# Mutating a nanobody against a STAS domain-containing protein

The target is a STAS domain-containing protein from Micrococcales, possibly just one domain of it: MTLNTHRRGPVRVLDAPDGHDVIIEGRLDVHTVPDIRDAIHAVINEGPGELRLHLGDAEIGDATGLGVIVHLHRRATRAERRLLLVDASDRTTRLLRGCRLERILAPRHPVSDGVTVAPLTA

The starting binder is a 122-residue nanobody: DVQLVESGGGLVQPGGSLRLSCAASGFTSSLRAMGWFRQAPGKEREFIGAIKLDSGIAFYAVSEKGRFTISRDNSKNTLYLQMNSLRPEDTAVYYCAANSTGSFKPERFGYWGQGTLVTVSS

In silico complex, binder last:
């Protein structure tokens, strides 16, 4: 079966039933931030504990896209949840360090036996 | 050299349940993601959810509302889709897919099974 698609998927948010993991897929920019913000706010409000935001399929496309990550961190903190960023690209990592937000980056290769992110020095 | 074979489809009444299986064989050590898609007659293929093979965490399209559960048996390289409370709208060919990148973007899935038909009808 062949699907001839030139379709660009919209930005997507995928969540895990554990209440602790969510994926952003697509470009974070002025056009997509409202939908991303709304979806992640809903996830933040559904439970306690760490929230890992998976960015391996995401691209920060402009200052608004970077700004939504700052906003989500503040919103999660207000809800007494720790936001961690997982699988961030080298570019995303550099942008976050430029904003002094490197403390919310998870180690690149988390321990596989749990959802707890342990710091790795190396 | 990865082969994916789905099984478990069939005819089921509304409200019923099915468990689909996807057996992976060949060079499976390279795989990073496995997931499920479906395509109803006359509609575009739809992502259901996928699992990151290193962490074992499954993620779902928000629209699925918890009726479907993805799991796996690591010792058998088998992915499952448990479908509950089935509706006529769930009638579709269900596909297993995999990739070596870990991305959940539909275009990044390079290995596909042949599909298994699920028919939900009175």
């Amino acid at each position: 079966m062949t699907l001839n698609t030139h379709r660009r998927g919209p930005v997507r948010v995928l969540d895990a039933p554990d209440g602790h993991d969510v994926i952003i897929e697509g470009r974070l920019d002025v056009h997509t931030v409202p939908d991303i913000r709304d979806a992640i706010h809903a996830v933040i409000n559904e439970g306690p504990g760490e929230l890992r935001l998976h960015l391996g399929d995401a691209e920060i496309g402009d200052a608004t896209g970077l700004g939504v990550i700052v906003h989500l961190h503040r919103r999660a903190t207000r809800a007494e949840r720790r936001l961690l960023l997982v699988d961030a690209s080298d570019r995303t990592t550099r942008l976050l360090r430029g904003c002094r937000l490197e403390r919310i980056l998870a180690p690149r290769h988390p321990v596989s036996d749990g959802v707890t992110v342990a710091p790795l020095t190396a | 050299d990865v082969q994916l074979v789905e099984s478990g489809g069939g005819l089921v009444q509304p409200g019923g349940s099915l468990r689909l299986s996807c057996a992976a064989s060949g060079f499976t050590s390279s795989l990073r993601a496995m997931g499920w898609f479906r395509q109803a007659p006359g509609k575009e293929r739809e992502f259901i959810g996928a699992i990151k093979l290193d962490s074992g965490i499954a993620f779902y399209a928000v629209s699925e509302k918890g009726r479907f559960t993805i799991s796996r048996d690591n010792s058998k390289n088998t992915l499952y889709l448990q479908m509950n409370s089935l509706r006529p709208e769930d009638t579709a060919v269900y596909y297993c897919a995999a990739n070596s990148t870990g991305s959940f973007k539909p275009e990044r899935f390079g290995y596909w099974g042949q599909g298994t038909l699920v028919t939900v009808s009175s």

Residues are numbered sequentially along each chain, not by an antibody scheme. All structures and effects on binding here are computational predictions, not measurements.

## The site

The nanobody sits against a set of target strands and their adjoining loops. There, hydrophobic Leu14 and Ile23 lie among polar and charged residues, including Arg12, His54 and the acidic Asp15, Asp21, Glu25 and Asp57.

From the binder's framework, Phe47 rests on target Arg12 and Leu14, while Tyr60 touches Pro17 and shares a backbone hydrogen bond with Asp15. The binding loops add Ile57 and Phe59 from CDR2, and Ser103, Phe104 and Lys105 from CDR3. Each variant is compared with the parent sequence, meaning the best design up to that point.

## Ile57→Lys

Ile57→Lys in CDR2 is predicted to be neutral, so the parent sequence stays. Isoleucine lies against target Asp21, whereas lysine touches Ala16 and forms salt bridges with Asp18 and Asp21. It also comes close to the like charge of target Arg52, and binder Phe59 and Phe104 lose their contacts with Val22 and Asp57, respectively. These gains and costs may cancel.

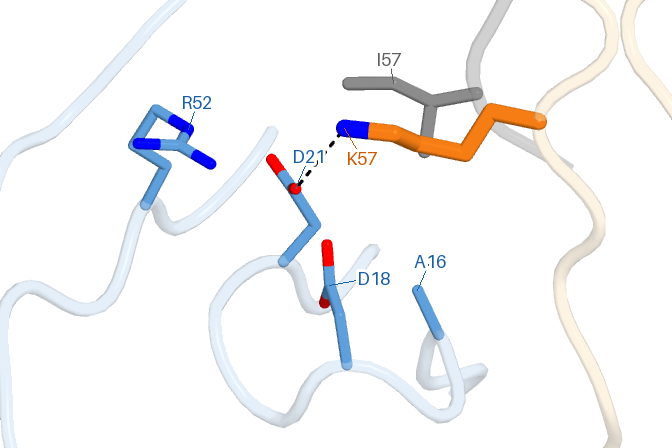
Ile57→Lys, with the old side chain in gray, the new one in orange, and target Ala16, Asp18, Asp21 and Arg52 in blue. The close-ups each come from a single predicted structure, whose polar contacts are dashed; only those that persist from model to model count as bonds in the text.

## Ser55→Thr

The CDR2 variant Ser55→Thr scores about level with the parent sequence and is not kept. Neither residue makes a lasting contact with the target, so the extra methyl group seems to have little to act on.

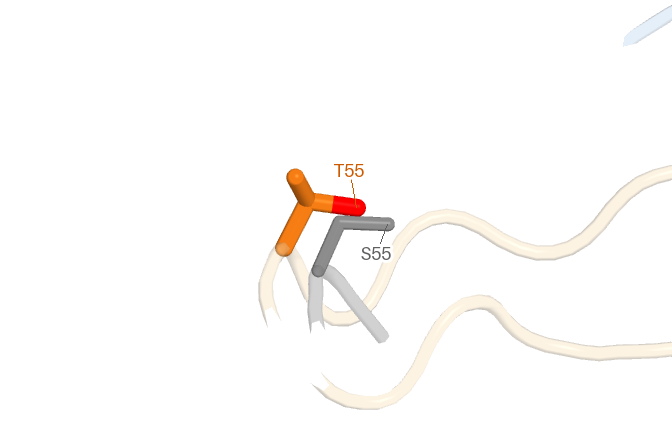
Ser55→Thr, with no target residue near enough to draw.

## Phe104→Lys

With Phe104→Lys in CDR3, predicted affinity decreases sharply. Phenylalanine sits against target Leu14 and Ile23, and its backbone hydrogen-bonds to Arg12 and Asp57. The lysine variant cannot be placed reliably on the target, so its contacts are unknown. A charge is probably costly beside those two hydrophobic side chains.

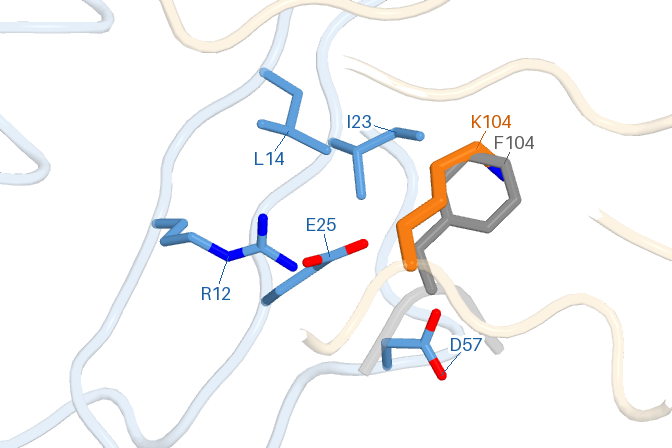
Phe104→Lys beside target Arg12, Leu14, Ile23, Glu25 and Asp57.

## Lys105→Val

Lys105→Val in CDR3 is predicted to be beneficial, and this variant becomes the parent sequence. Lysine lies against target Glu25 and Asp57, with a backbone hydrogen bond to Glu25 but no salt bridge to either acid. Valine still touches both, although the binder shifts and loses that hydrogen bond, along with the one from Phe104 to target Asp57.

The contacts alone do not explain the gain. One possibility is that a compact, branched side chain steadies the loop better than a flexible lysine.

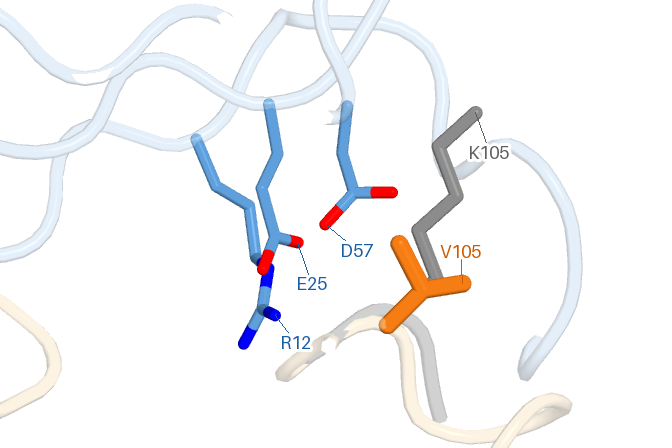
Lys105→Val with target Arg12, Glu25 and Asp57.

## Phe104→Asp

The Phe104→Asp variant scores far below the new parent sequence. The ring that covers target Leu14 and Ile23 gives way to a short carboxylate, and no dependable binding mode emerges. Since charges of both signs fare badly, the likely trouble is putting any charge against this nonpolar patch.

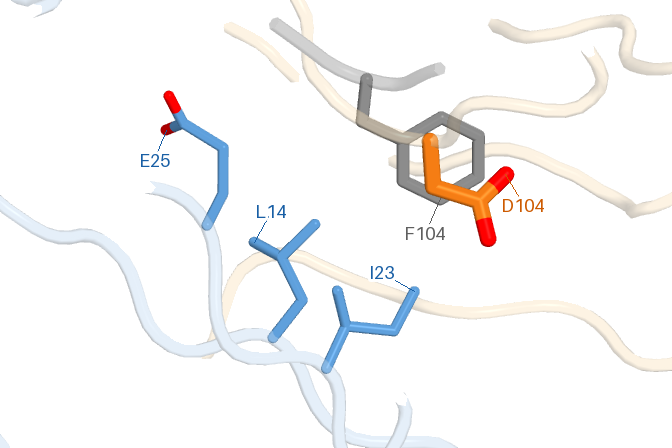
Phe104→Asp near target Leu14, Ile23 and Glu25.

## Phe59→Leu, Ser103→Asn and Glu107→Ile

Combining Phe59→Leu in CDR2 with Ser103→Asn and Glu107→Ile in CDR3 is predicted to be strongly deleterious. In the parent sequence, Phe59 nestles among target Leu14, Ala16, Asp21, Val22, Ile23 and His54. Ser103 hydrogen-bonds to target Asp57, and Glu107 has no consistent partner.

The variant's position on the target is uncertain. Leucine may fill the ring's space poorly, but the three effects cannot be separated.

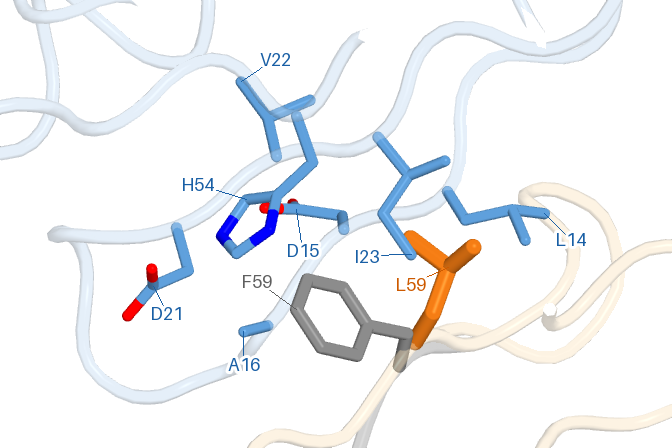
Phe59→Leu, overlaid on the parent's pose, among target Leu14, Ala16, Asp21, Val22, Ile23 and His54.

## Ile57→Met, Phe104→Glu and Glu107→Tyr

Predicted affinity decreases steeply when Ile57→Met, Phe104→Glu and Glu107→Tyr are made together. They replace the side chain touching target Asp21, the ring on Leu14 and Ile23, and a residue with no stable target contact. The modelled complex is too uncertain to interpret. The charge at position 104 is a natural suspect, though this variant does not isolate it.

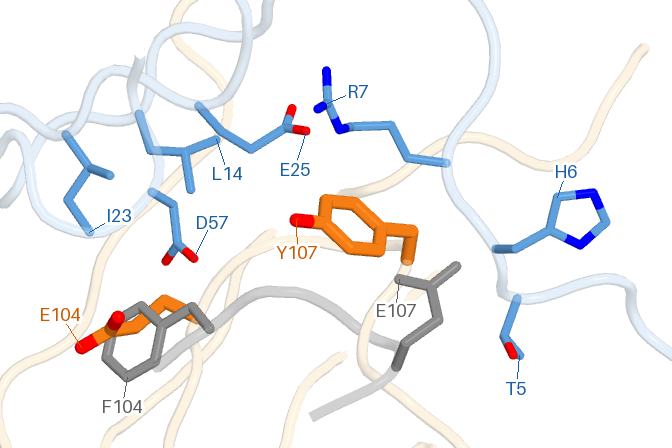
Phe104→Glu and Glu107→Tyr, with target residues including Arg7, Leu14, Ile23 and Glu25.

## Ser103→Pro, Phe104→Leu and Val105→Ile

A variant carrying Ser103→Pro, Phe104→Leu and Val105→Ile scores far below the parent sequence. This CDR3 stretch normally meets target Arg12, Leu14, Ile23, Glu25 and Asp57, but the altered binder finds no convincing placement.

Proline removes the serine hydroxyl and restricts the backbone, while the other mutations reshape the hydrophobic surface. Any of them could contribute, and keeping positions 104 and 105 nonpolar is evidently not enough.

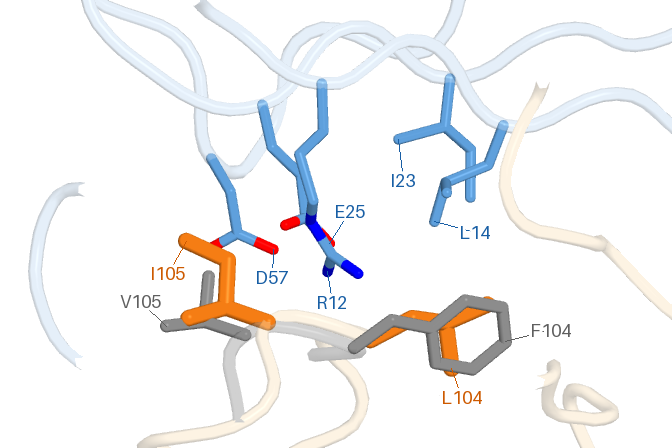
Phe104→Leu and Val105→Ile, overlaid on the parent's pose, with target Arg12, Leu14, Ile23, Glu25 and Asp57.

## Ser103→Arg

On its own, Ser103→Arg is predicted to be deleterious. Serine's hydrogen bond to target Asp57 is replaced by a salt bridge, and arginine also leans on Gly56 and Asp57. That looks attractive on paper, but the ion pair may not repay the cost of ordering a long side chain and stripping away its water.

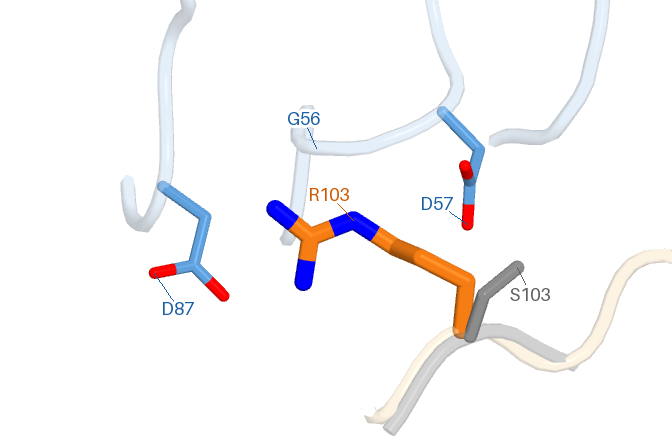
Ser103→Arg beside target Gly56, Asp57 and Asp87.

## Glu107→Tyr

Glu107→Tyr leaves predicted affinity essentially unchanged and is not carried forward. The binder shifts, yet neither glutamate nor tyrosine engages the target consistently. This suggests that the same mutation is not the main problem in the earlier triple variant.

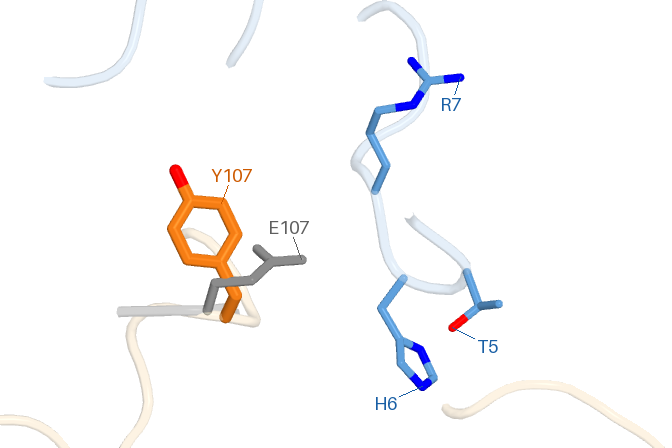
Glu107→Tyr with target Thr5, His6 and Arg7.

## Ala58→Ile, Phe59→Lys and Phe104→Ala

Together, Ala58→Ile, Phe59→Lys and Phe104→Ala are predicted to be highly deleterious. Ala58 in CDR2 only grazes target Asp15, Ala16 and Pro17, but both phenylalanines press against Leu14 and Ile23. No trustworthy complex is predicted for the variant. Losing both rings plausibly removes much of the hydrophobic interface, although no single mutation can be blamed.

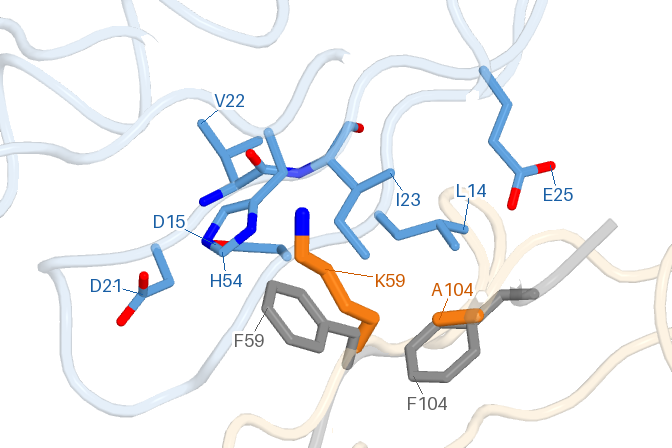
Phe59→Lys and Phe104→Ala, overlaid on the parent's pose, with target residues including Leu14, Ile23, Glu25 and His54.

## Ser103→Gly

The Ser103→Gly variant scores below the parent sequence. The hydrogen bond to target Asp57 disappears, and glycine merely brushes Glu25 and Asp57. Taken with the arginine result, this suggests that position 103 suits a small side chain able to donate a hydrogen bond.

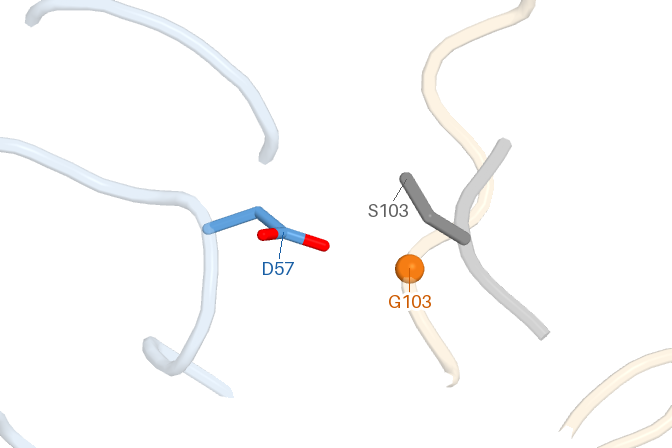
Ser103→Gly next to target Asp57.

## Ala58→Asp

Predicted affinity increases with Ala58→Asp, which joins Val105 in the parent sequence. Both alanine and aspartate make only glancing contact with target Asp15, Ala16 and Pro17, so the contacts do not account for the improvement.

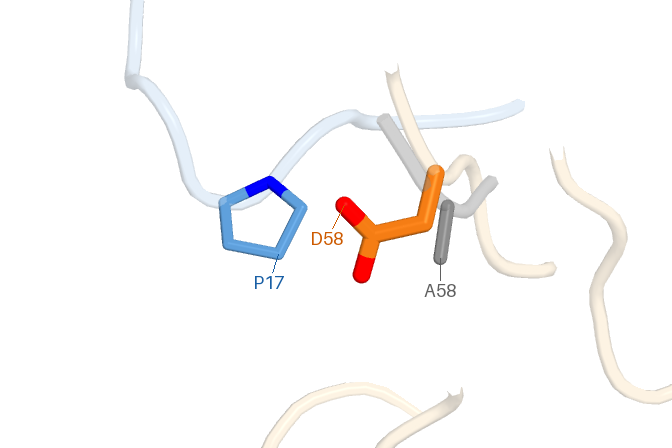
Ala58→Asp near target Pro17.

## Phe104→Glu

Made alone in the updated parent sequence, Phe104→Glu is predicted to be strongly deleterious. Phenylalanine contacts target Leu14 and Ile23 and holds Arg12 through its backbone, whereas the glutamate variant has no well-defined bound position. This mutation needs no companions to do damage, consistent with charge being unwelcome here.

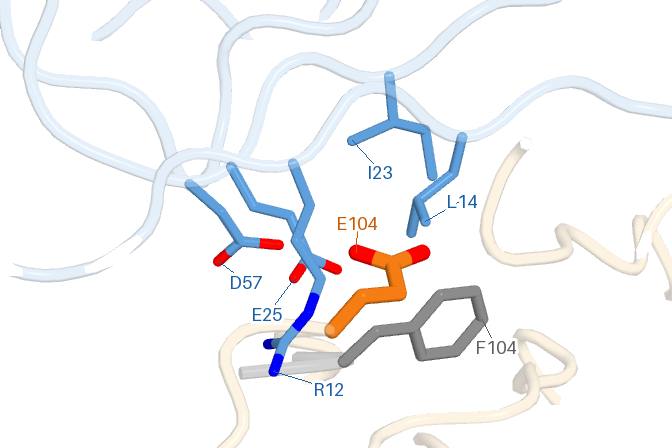
Phe104→Glu with target Arg12, Leu14, Ile23, Glu25 and Asp57.

## Phe59→His

Phe59→His scores far below the parent sequence. The phenyl ring touches target Leu14 through Ala16, Asp21 through Ile23, and His54. With histidine, the binder's placement becomes unreliable. Histidine is also flat and aromatic, but it is smaller and more polar, so ring shape alone appears insufficient.

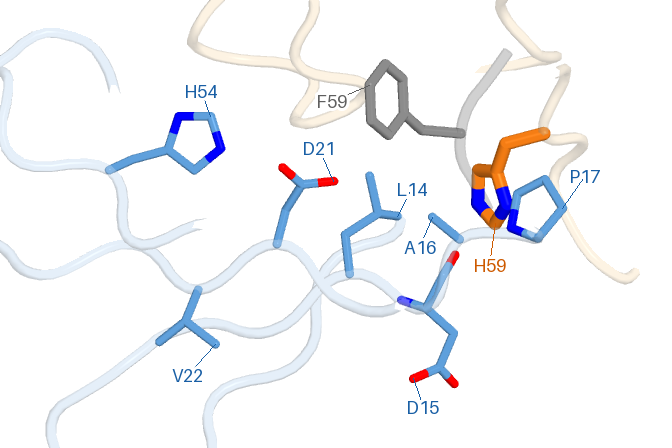
Phe59→His among target Leu14, Asp15, Ala16, Pro17, Asp21, Val22 and His54.

## Phe59→Asn

With Phe59→Asn, predicted affinity decreases greatly. A small amide replaces the ring between target Leu14, Ile23 and their neighbours, and the prediction settles on no clear arrangement. Like histidine, asparagine probably lacks the broad hydrophobic surface that this spot favors.

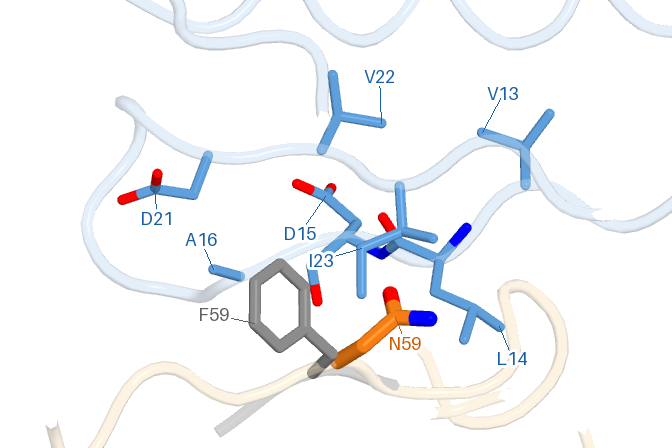
Phe59→Asn, overlaid on the parent's pose, with target Val13 through Ala16 and Asp21 through Ile23.

## Phe104→Arg

The Phe104→Arg variant scores far below the parent sequence. Arginine keeps contact with target Ile23, hydrogen-bonds to His54 and forms a salt bridge with Asp87. However, it gives up Leu14 and the backbone hydrogen bond to Arg12.

The binder also moves. Its Glu107 gains a salt bridge with target Arg12, while its Phe47, Ile57 and Phe59 lose touch with Arg12, Asp21 and Val22, respectively. The new polar interactions apparently cannot make up for the disturbed packing.

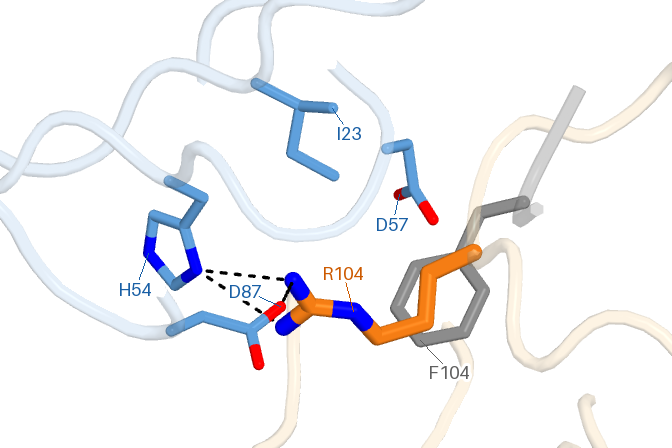
Phe104→Arg, with the parent binder overlaid on the new pose, beside target Ile23, His54, Asp57 and Asp87.

## Ile57→Val, Phe104→Thr and Pro106→Asp

The combination of Ile57→Val, Phe104→Thr and Pro106→Asp is predicted to be beneficial, and all three enter the parent sequence. Val57 preserves isoleucine's contact with target Asp21. Thr104 no longer reaches target Ile23, but it keeps the Leu14 contact and the backbone hydrogen bond to Arg12, and adds a hydrogen bond to Glu25. In the same loop, Asp106 forms a salt bridge with target Arg12, where proline simply rests against it. Elsewhere, binder Lys65 loses a salt bridge with target Glu46.

Threonine is uncharged and has both a methyl and a hydroxyl group, which may suit the boundary between Leu14 and Glu25. Alternatively, the new salt bridge may be compensating for the lost ring. None of these mutations is tested alone, so the credit belongs to the set.

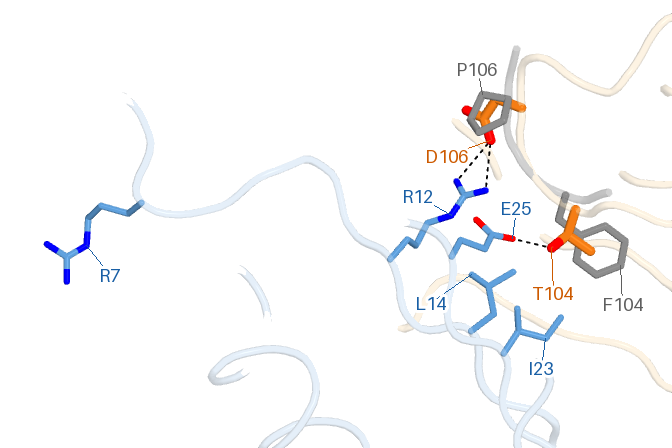
Phe104→Thr and Pro106→Asp with target Arg7, Arg12, Leu14, Ile23 and Glu25.

## The resulting design

The best design carries Ile57→Val, Ala58→Asp, Phe104→Thr, Lys105→Val and Pro106→Asp. It scores far above the starting nanobody, and its interface is predicted with confidence.

Its sequence is: DVQLVESGGGLVQPGGSLRLSCAASGFTSSLRAMGWFRQAPGKEREFIGAIKLDSGVDFYAVSEKGRFTISRDNSKNTLYLQMNSLRPEDTAVYYCAANSTGSTVDERFGYWGQGTLVTVSS

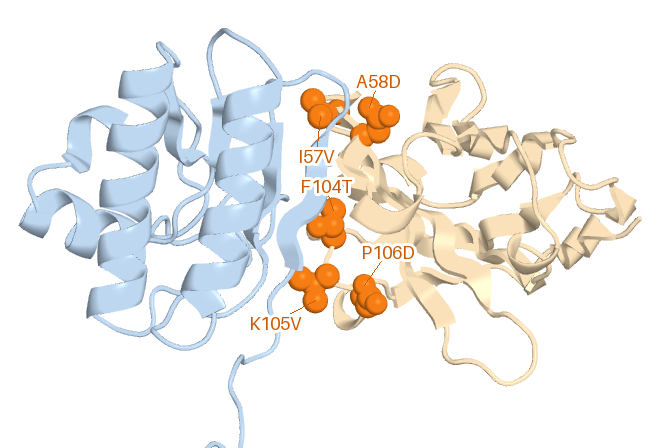
The whole final complex, with the target in pale blue, the binder in pale orange and the mutated side chains as orange spheres.

## What this target wants from a binder

The predictions favor hydrophobic cover for target Leu14 and Ile23, centred on binder Phe59. Every variant that replaces this ring scores far lower, including the single mutations to histidine and asparagine. Framework Phe47 and Tyr60 make the same contacts in the starting and final designs, though neither is varied.

In CDR3, the predictions favor a small hydrogen-bonding serine at 103 facing target Asp57, and valine over lysine at 105. Position 104 does best with an uncharged residue that touches target Leu14 and keeps its backbone bonded to Arg12. Phenylalanine serves, as does threonine when accompanied by Val57 and by Asp106, which pairs with target Arg12. In CDR2, position 57 tolerates some variety beside target Asp21, and aspartate is favored over alanine at 58 for reasons that remain unclear. The single mutations at 55 and 107 make little difference.

The choices to avoid, according to these predictions, are a polar residue at 59, a charge of either sign at 104, and arginine or glycine at 103. Although the site is rich in acids, adding positive residues at 57, 103 or 104 never raises predicted affinity here, even when a salt bridge forms.